# Fitting a helical minibinder to an ASCH domain-containing protein

The target, an ASCH domain-containing protein: MKAITIWQPWAEFIAAGVKHNETRSWATKYRGPIAIHAAVKPIRQVVPLLSEKAFGLMVEKLEKASMANGELLTYFNYGEVIATAELVACHLITEEYLSTLPDTEKALGDYSLGRYAWELRNVKELPEPIKAKGQQGLWSWEA

The starting binder, 66 residues long: VSRRGLSPEERRRERRALLAEKREEFIALLKMLDDIAGKDRPAEKAEIARRIKAIRIALEDIPDNY

Computed backbone of the complex, before any changes:
């Protein structure tokens, strides 16, 4: 199965159905099953890198995810595959594409013009996360 | 205690300082969550979640356009 490595908290937001796209500087023609691998990077190291708007939205989403869908954010998983999904589309990020997205989605990724949004559907959390060493790009995970 | 009016630049600086304070507090709460990760500490996790909610509320009360 193909896999993609994503920093927390965004990997958990995808797994919880809060975030629906992963943004990258490169496109892919791959479509089909994809594993969501949570990177080893501690979430506290990511917070200083966020804009004020992204930080406020992160705090709001973390609170809401922990309340609405169980205790998704009482702790994070690192260095593990946490969910599977279907990669259904790869969008070039243009002004027109951005006009179709909610502000909440745009706040959960780098939607700079000329990047790509990888659209994910049918997200399924794993009942037990599976330890795996992450790799750059779209890599092959042997489940 | 008397307070003087702030210039637009002083208001923006004060706003940025308050936001930075809340960001630092949030990072500390995340570190506390890391320290108890995988442990059976539901009361501590619930208290941290309440403090995260307090930060969200405080951020909503900060004016956007001083």
């Amino acid at each position: 199965m193909k896999a993609i490595t994503i920093w927390q908290p965004w990997a958990e937001f995808i797994a919880a159905g809060v975030k629906h796209n992963e943004t990258r500087s490169w496109a892919t023609k791959y479509r089909g099953p994809i594993a969501i691998h949570a990177a080893v990077k501690p979430i506290r190291q990511v917070v200083p890198l966020l804009s004020e708007k992204a930080f406020g939205l992160m705090v709001e989403k973390l609170e809401k995810a922990s309340m609405a869908n169980g205790e998704l954010l009482t702790y994070f998983n690192y260095g593990e595959v946490i969910a599977t999904a279907e990669l259904v589309a790869c969008h070039l990020i243009t002004e027109e594409y951005l006009s179709t997205l909610p502000d909440t989605e745009k706040a959960l990724g780098d939607y700079s013009l000329g990047r790509y949004a990888w659209e994910l559907r049918n997200v399924k959390e794993l009942p037990e996360p599976i330890k795996a060493k992450g790799q750059q790009g779209l890599w092959s995970w042997e489940a | 205690v008397s307070r003087r009016g702030l210039s637009p630049e002083e208001r923006r600086r004060e706003r940025r300082a308050l936001l930075a304070e809340k960001r630092e507090e949030f990072i500390a709460l995340l570190k506390m969550l890391d320290d108890i990760a995988g442990k059976d500490r539901p009361a501590e996790k619930a208290e941290i979640a309440r403090r995260i909610k307090a930060i969200r509320i405080a951020l909503e009360d900060i004016p956007d356009n001083y």

The site is mostly helical. The target offers a hydrophobic surface that includes I43, V47, F55, V59, L62, L72 and L73, along with the charged R44, E52 and E63. The binder meets it with two helices.

None of these binders has been made or tested; all structures and binding effects are predictions. Each mutant is built on the best design so far, the template, and compared with it. Edits are always to the binder.

## The hydrophobic face

The first mutant is K45->L, on helix 2, where the lysine has no lasting contact with the target. Computed binding goes up. L45 settles against the target's L72 and L73, which probably suit a hydrocarbon partner better than a charged one. This mutant becomes the template.

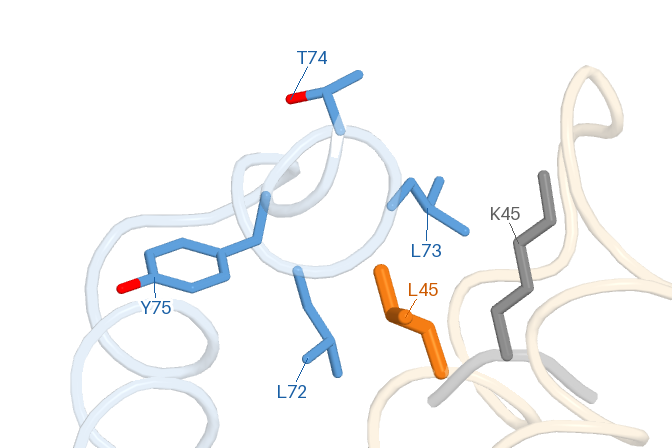
K45->L near target L72, L73, T74 and Y75, with the old side chain gray, the new one orange and target residues blue. Here and below, any dashes link polar atoms that lie close in one sampled model; the discussion ignores those that don't recur across predictions.

L30->A trims a helix 1 leucine that rests on target I43 and R44. The result is a large predicted loss. Alanine reaches only R44, and on helix 2, L45 loses target L72 while I52 loses target L62. The leucine's bulk seems to help seat both helices.

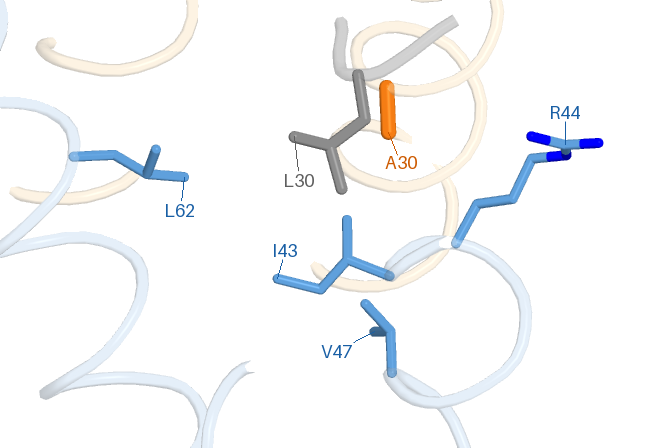
L30->A beside target I43, R44, V47 and L62.

Next come F26->Y, L33->I and R56->P. On helix 1, F26 lies against target F55, M58, V59 and L62, and L33 against L72 and L73. On helix 2, R56 touches target V59 and forms a salt bridge with E63. The mutant comes out far behind in the prediction, with no reliable placement on the target. Proline disrupts helices and cannot form that bridge, but any of the edits could be responsible.

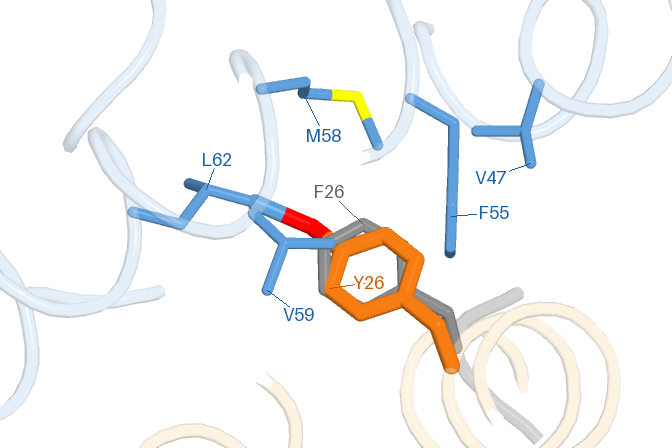
F26->Y among target V47, F55, M58, V59 and L62.

F26->E, D34->S and I55->Y change the same phenylalanine, a helix 1 aspartate paired with target R44, and a helix 2 isoleucine touching target V59. Computed binding drops steeply, and the binder's position becomes uncertain. Putting a charge among hydrophobic residues is probably costly, though the other edits may contribute.

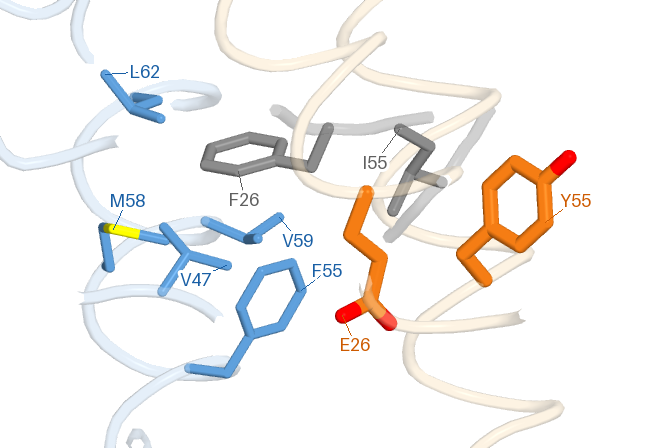
F26->E and I55->Y with target V47, F55, M58, V59 and L62.

## Along helix 1

I27->V shortens a side chain that touches target V47 and P48. Predicted binding stays about level, so the template keeps isoleucine. Valine holds V47 and lets go of P48, suggesting that the latter contact adds little.

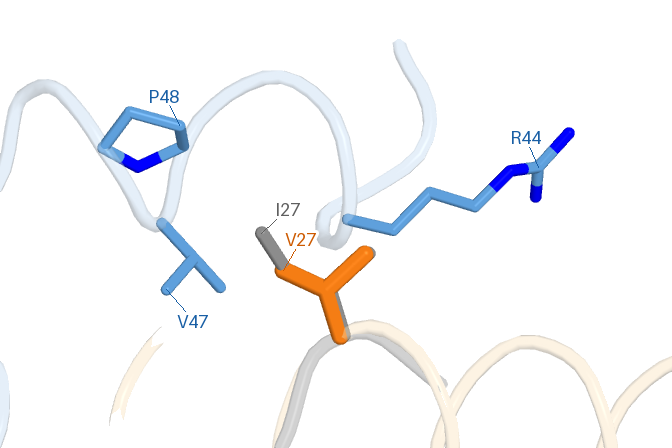
I27->V next to target R44, V47 and P48.

R15->K, I27->L and L33->Q alter the salt bridge to target E52, the contact with V47 and P48, and the contact with L72 and L73, respectively. This is expected to be a much weaker binder. K15 keeps the bridge, L27 trades P48 for R44, and Q33 retains only L72. The binder's L45 and I52 also lose target L72 and L62, respectively. A polar glutamine on the hydrophobic patch is a plausible cause, but it is not tried alone.

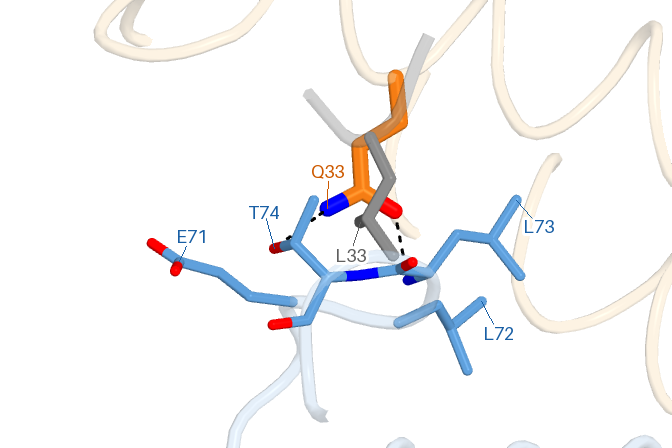
L33->Q near target E71, L72, L73 and T74.

R15->M, F26->Y and L30->F replace the partner of target E52, the ring beside F55, and the leucine on I43 and R44. The predicted loss is large, and no dependable binding arrangement emerges. Methionine cannot form a salt bridge, and the two larger side chains may crowd the interface.

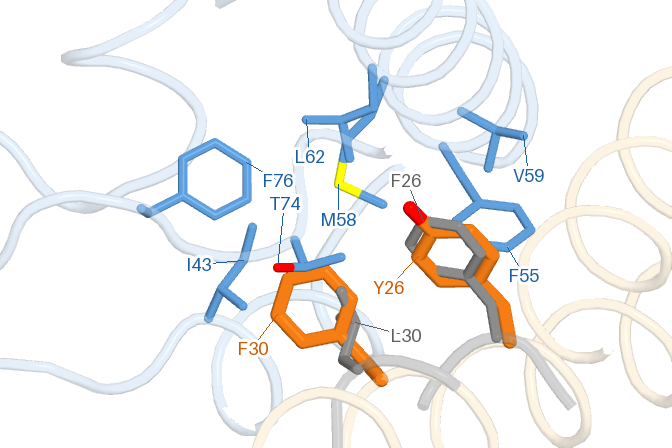
F26->Y and L30->F with target I43, F55, M58, V59, L62, T74 and F76.

Another mutant combines L33->Y, A37->V and I55->F. L33 sits on target L72 and L73, A37 grazes L73 from a loop, and I55 meets target V59. Computed binding falls sharply. Yet Y33 and V37 keep the old partners, and the binder's new F55 adds the target's F55 to V59. The contacts do not explain the loss.

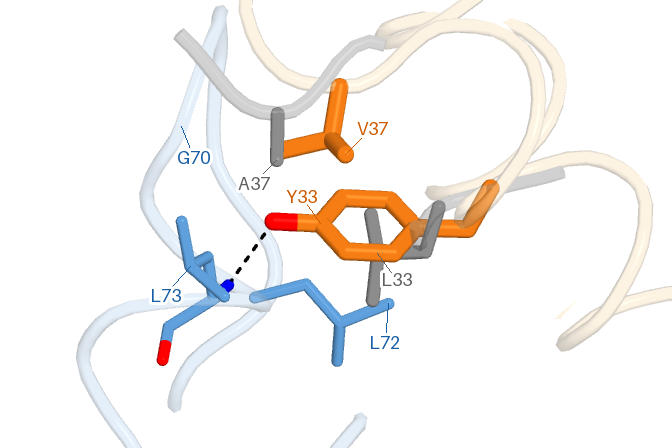
L33->Y and A37->V beside target G70, L72 and L73.

F26->Y now appears alone, adding a hydroxyl to the ring that touches target F55, M58, V59 and L62. It comes out far behind in the prediction. The binder shifts, and Y26 gains V47 while leaving V59 and L62. Binder R23 picks up target P48 and L45 picks up G70, but R15 loses its bridge to E52, and I52 loses L62 and L72. The pocket apparently has no good place for a hydroxyl.

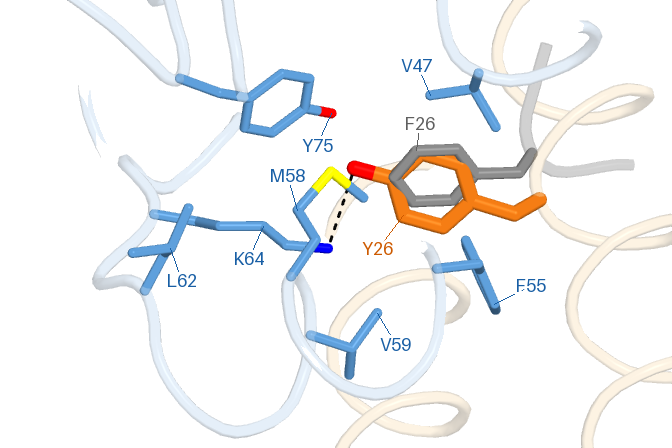
F26->Y with target V47, F55, M58, V59, L62, K64 and Y75.

K22->F, I27->Y and D34->Q change a lysine that brushes target F55, the isoleucine on V47 and P48, and the aspartate paired with R44. Computed binding goes down a long way. F22 still only brushes F55, while Y27 and Q34 both hydrogen-bond to R44. Those bonds may be poor compensation for a salt bridge and the packing against V47 and P48.

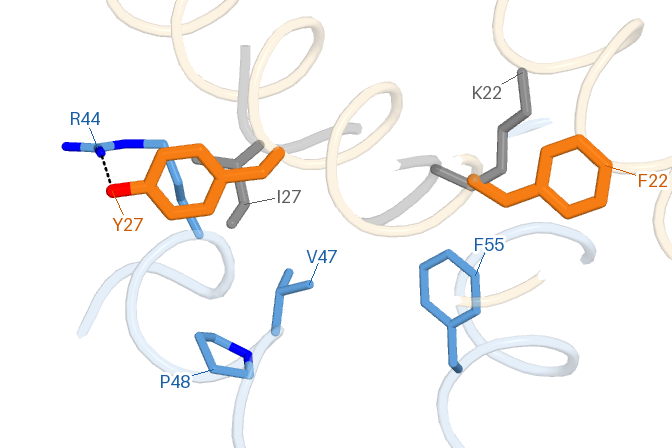
I27->Y and K22->F near target R44, V47, P48 and F55.

## Helix 2 and the neighboring core

L59->H replaces a helix 2 leucine that touches target F55 and V59. The mutant is expected to be a weaker binder. Histidine keeps F55 but loses V59, although the binder's I55 now reaches target F55 too. A flat, polar ring probably covers this hydrophobic spot less well.

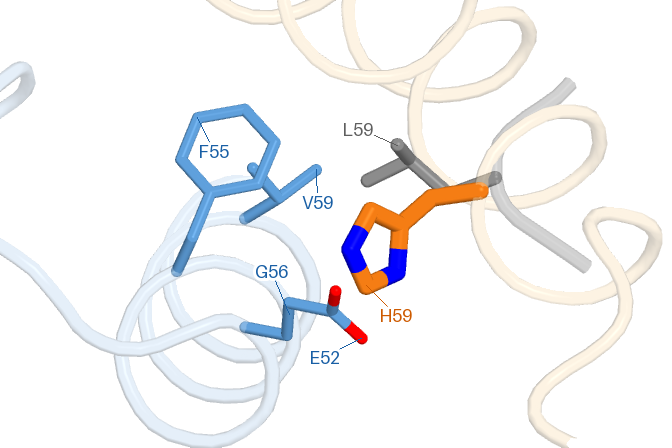
L59->H beside target E52, F55, G56 and V59.

D34->S, I48->M and R56->F change the partner of target R44, a helix 2 residue that skims L72, and the arginine on V59 and E63. A large predicted loss follows, with no trustworthy model of the complex. Neither serine nor phenylalanine can make a salt bridge, which may be why, though the edits cannot be separated.

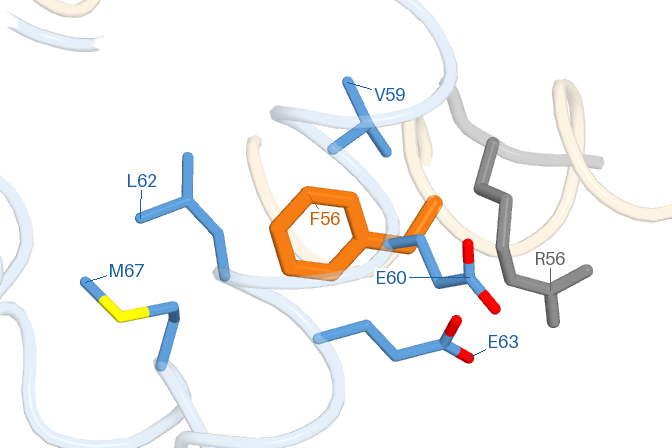
R56->F near target V59, E60, L62, E63 and M67.

L30->Y puts an aromatic ring where leucine meets target I43 and R44. Computed binding plunges, and the binder cannot be placed with confidence. Taken with the alanine result, this suggests a space that needs filling but suits a leucine-sized side chain.

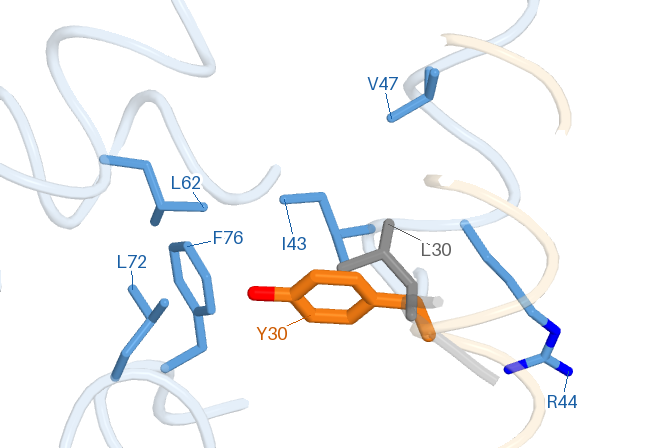
L30->Y among target I43, R44, V47, L62, L72 and F76.

K22->R, F26->W and L45->F alter the light touch on target F55, the ring between F55 and L62, and the leucine on L72 and L73. This mutant falls far behind in the prediction, and its docking is unresolved. Either larger ring might keep the surfaces from closing.

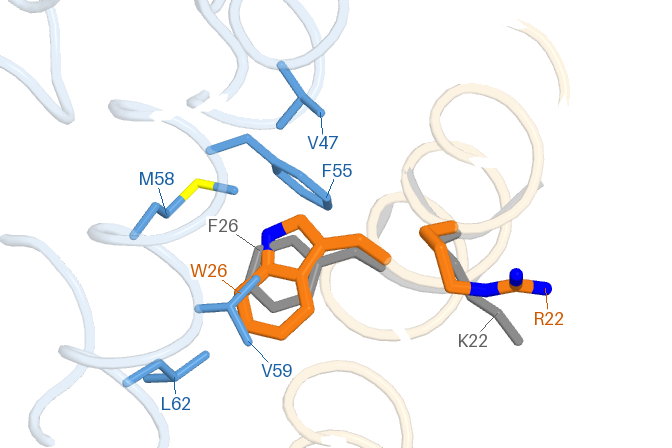
F26->W and K22->R with target V47, F55, M58, V59 and L62.

K53->Q removes the charge from a helix 2 lysine lying against target E63. The prediction is essentially unchanged, and lysine stays. Glutamine keeps the contact and adds a hydrogen bond to E63, so a positive charge seems optional here.

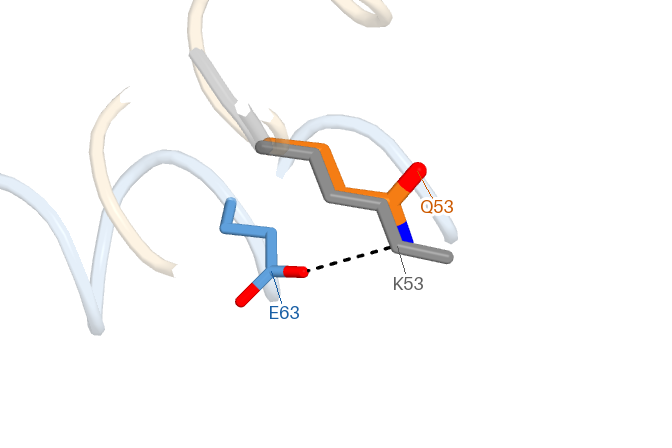
K53->Q next to target E63.

F26->W, by itself, enlarges the ring that meets target F55, M58, V59 and L62. It is expected to be a far weaker binder, with no convincing fit to the site. Tryptophan is largely hydrophobic, so its size and shape are the likelier problem.

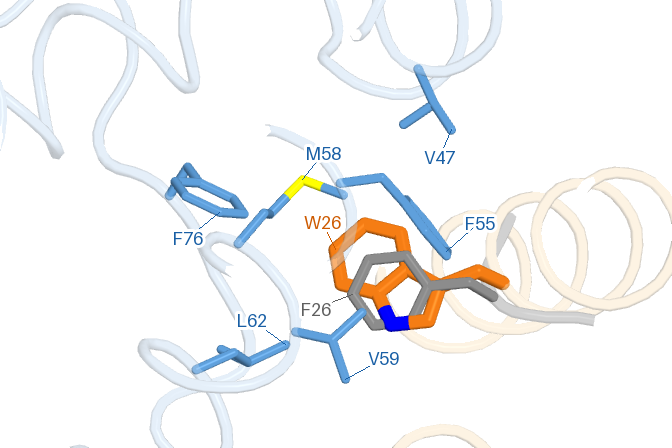
F26->W among target V47, F55, M58, V59, L62 and F76.

## Around the target's F55 and V59

E14->V, K22->Q and I55->V come together. On helix 1, E14 has no persistent target contact and K22 only grazes target F55, while I55 on helix 2 touches target V59. The mutant comes out ahead in the prediction and becomes the template, carrying all three edits forward. Each new residue has the same partners as before, or none in V14's case. The contacts therefore do not explain the gain, and no single edit can be credited.

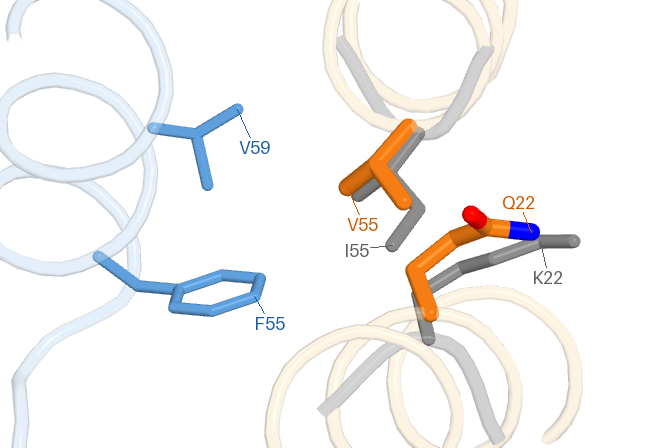
I55->V and K22->Q beside target F55 and V59.

L59->A cuts back the binder leucine on target F55 and V59. The predicted loss is large, so leucine stays. Alanine makes no sustained contact with the target. This fits the milder histidine result: giving up one partner appears costly, and giving up both more so.

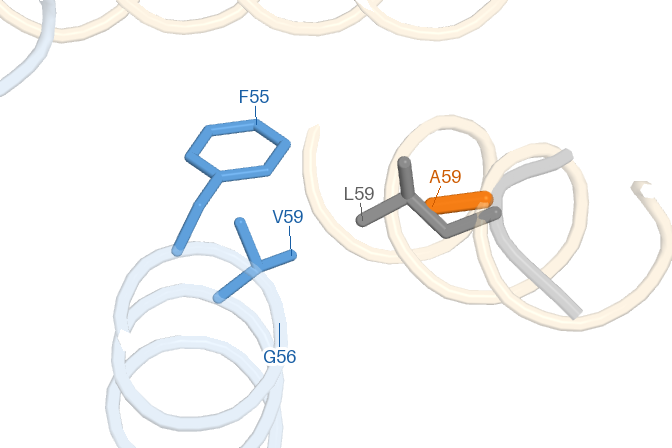
L59->A near target F55, G56 and V59.

## The interface as a whole

The best design carries K45->L, E14->V, K22->Q and I55->V. It is expected to be a much stronger binder than the starting design, and its interface is modelled with confidence.

Its sequence: VSRRGLSPEERRRVRRALLAEQREEFIALLKMLDDIAGKDRPAELAEIARRIKAVRIALEDIPDNY

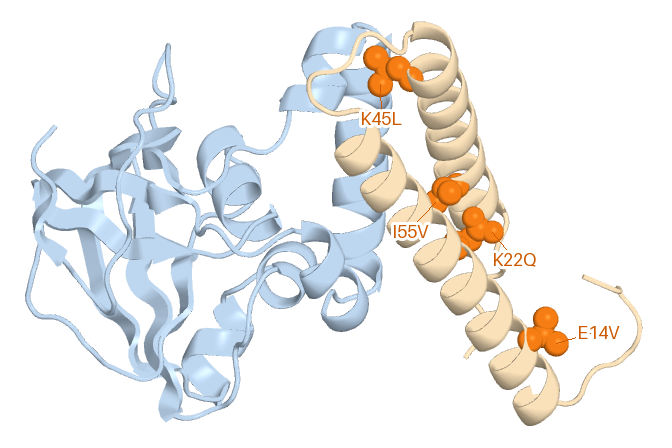
The final complex, with the target pale blue, the binder pale orange and side chains that differ from the start as orange spheres.

The predictions favor hydrophobic side chains closely matched in size to this surface. Binder position 26 does best with phenylalanine against target F55, M58, V59 and L62. Leucine is favored at 30 for target I43 and R44, at 45 for L72 and L73, and at 59 for F55 and V59.

Around that core, the best design keeps salt bridges from binder R15, D34 and R56 to target E52, R44 and E63, respectively, and retains L33 against L72. Every mutant that alters these binder residues has much lower computed binding, but each has other edits too, so their individual worth is uncertain. Binder R23, which hydrogen-bonds to the backbone of target V47 and L50, is never varied.

There is some freedom at binder position 27, which takes isoleucine or valine, and at 53, which takes lysine or glutamine. The predictions argue against tyrosine or tryptophan at 26, alanine or tyrosine at 30, and alanine or histidine at 59: avoid crowding the core, hollowing it out or making it more polar.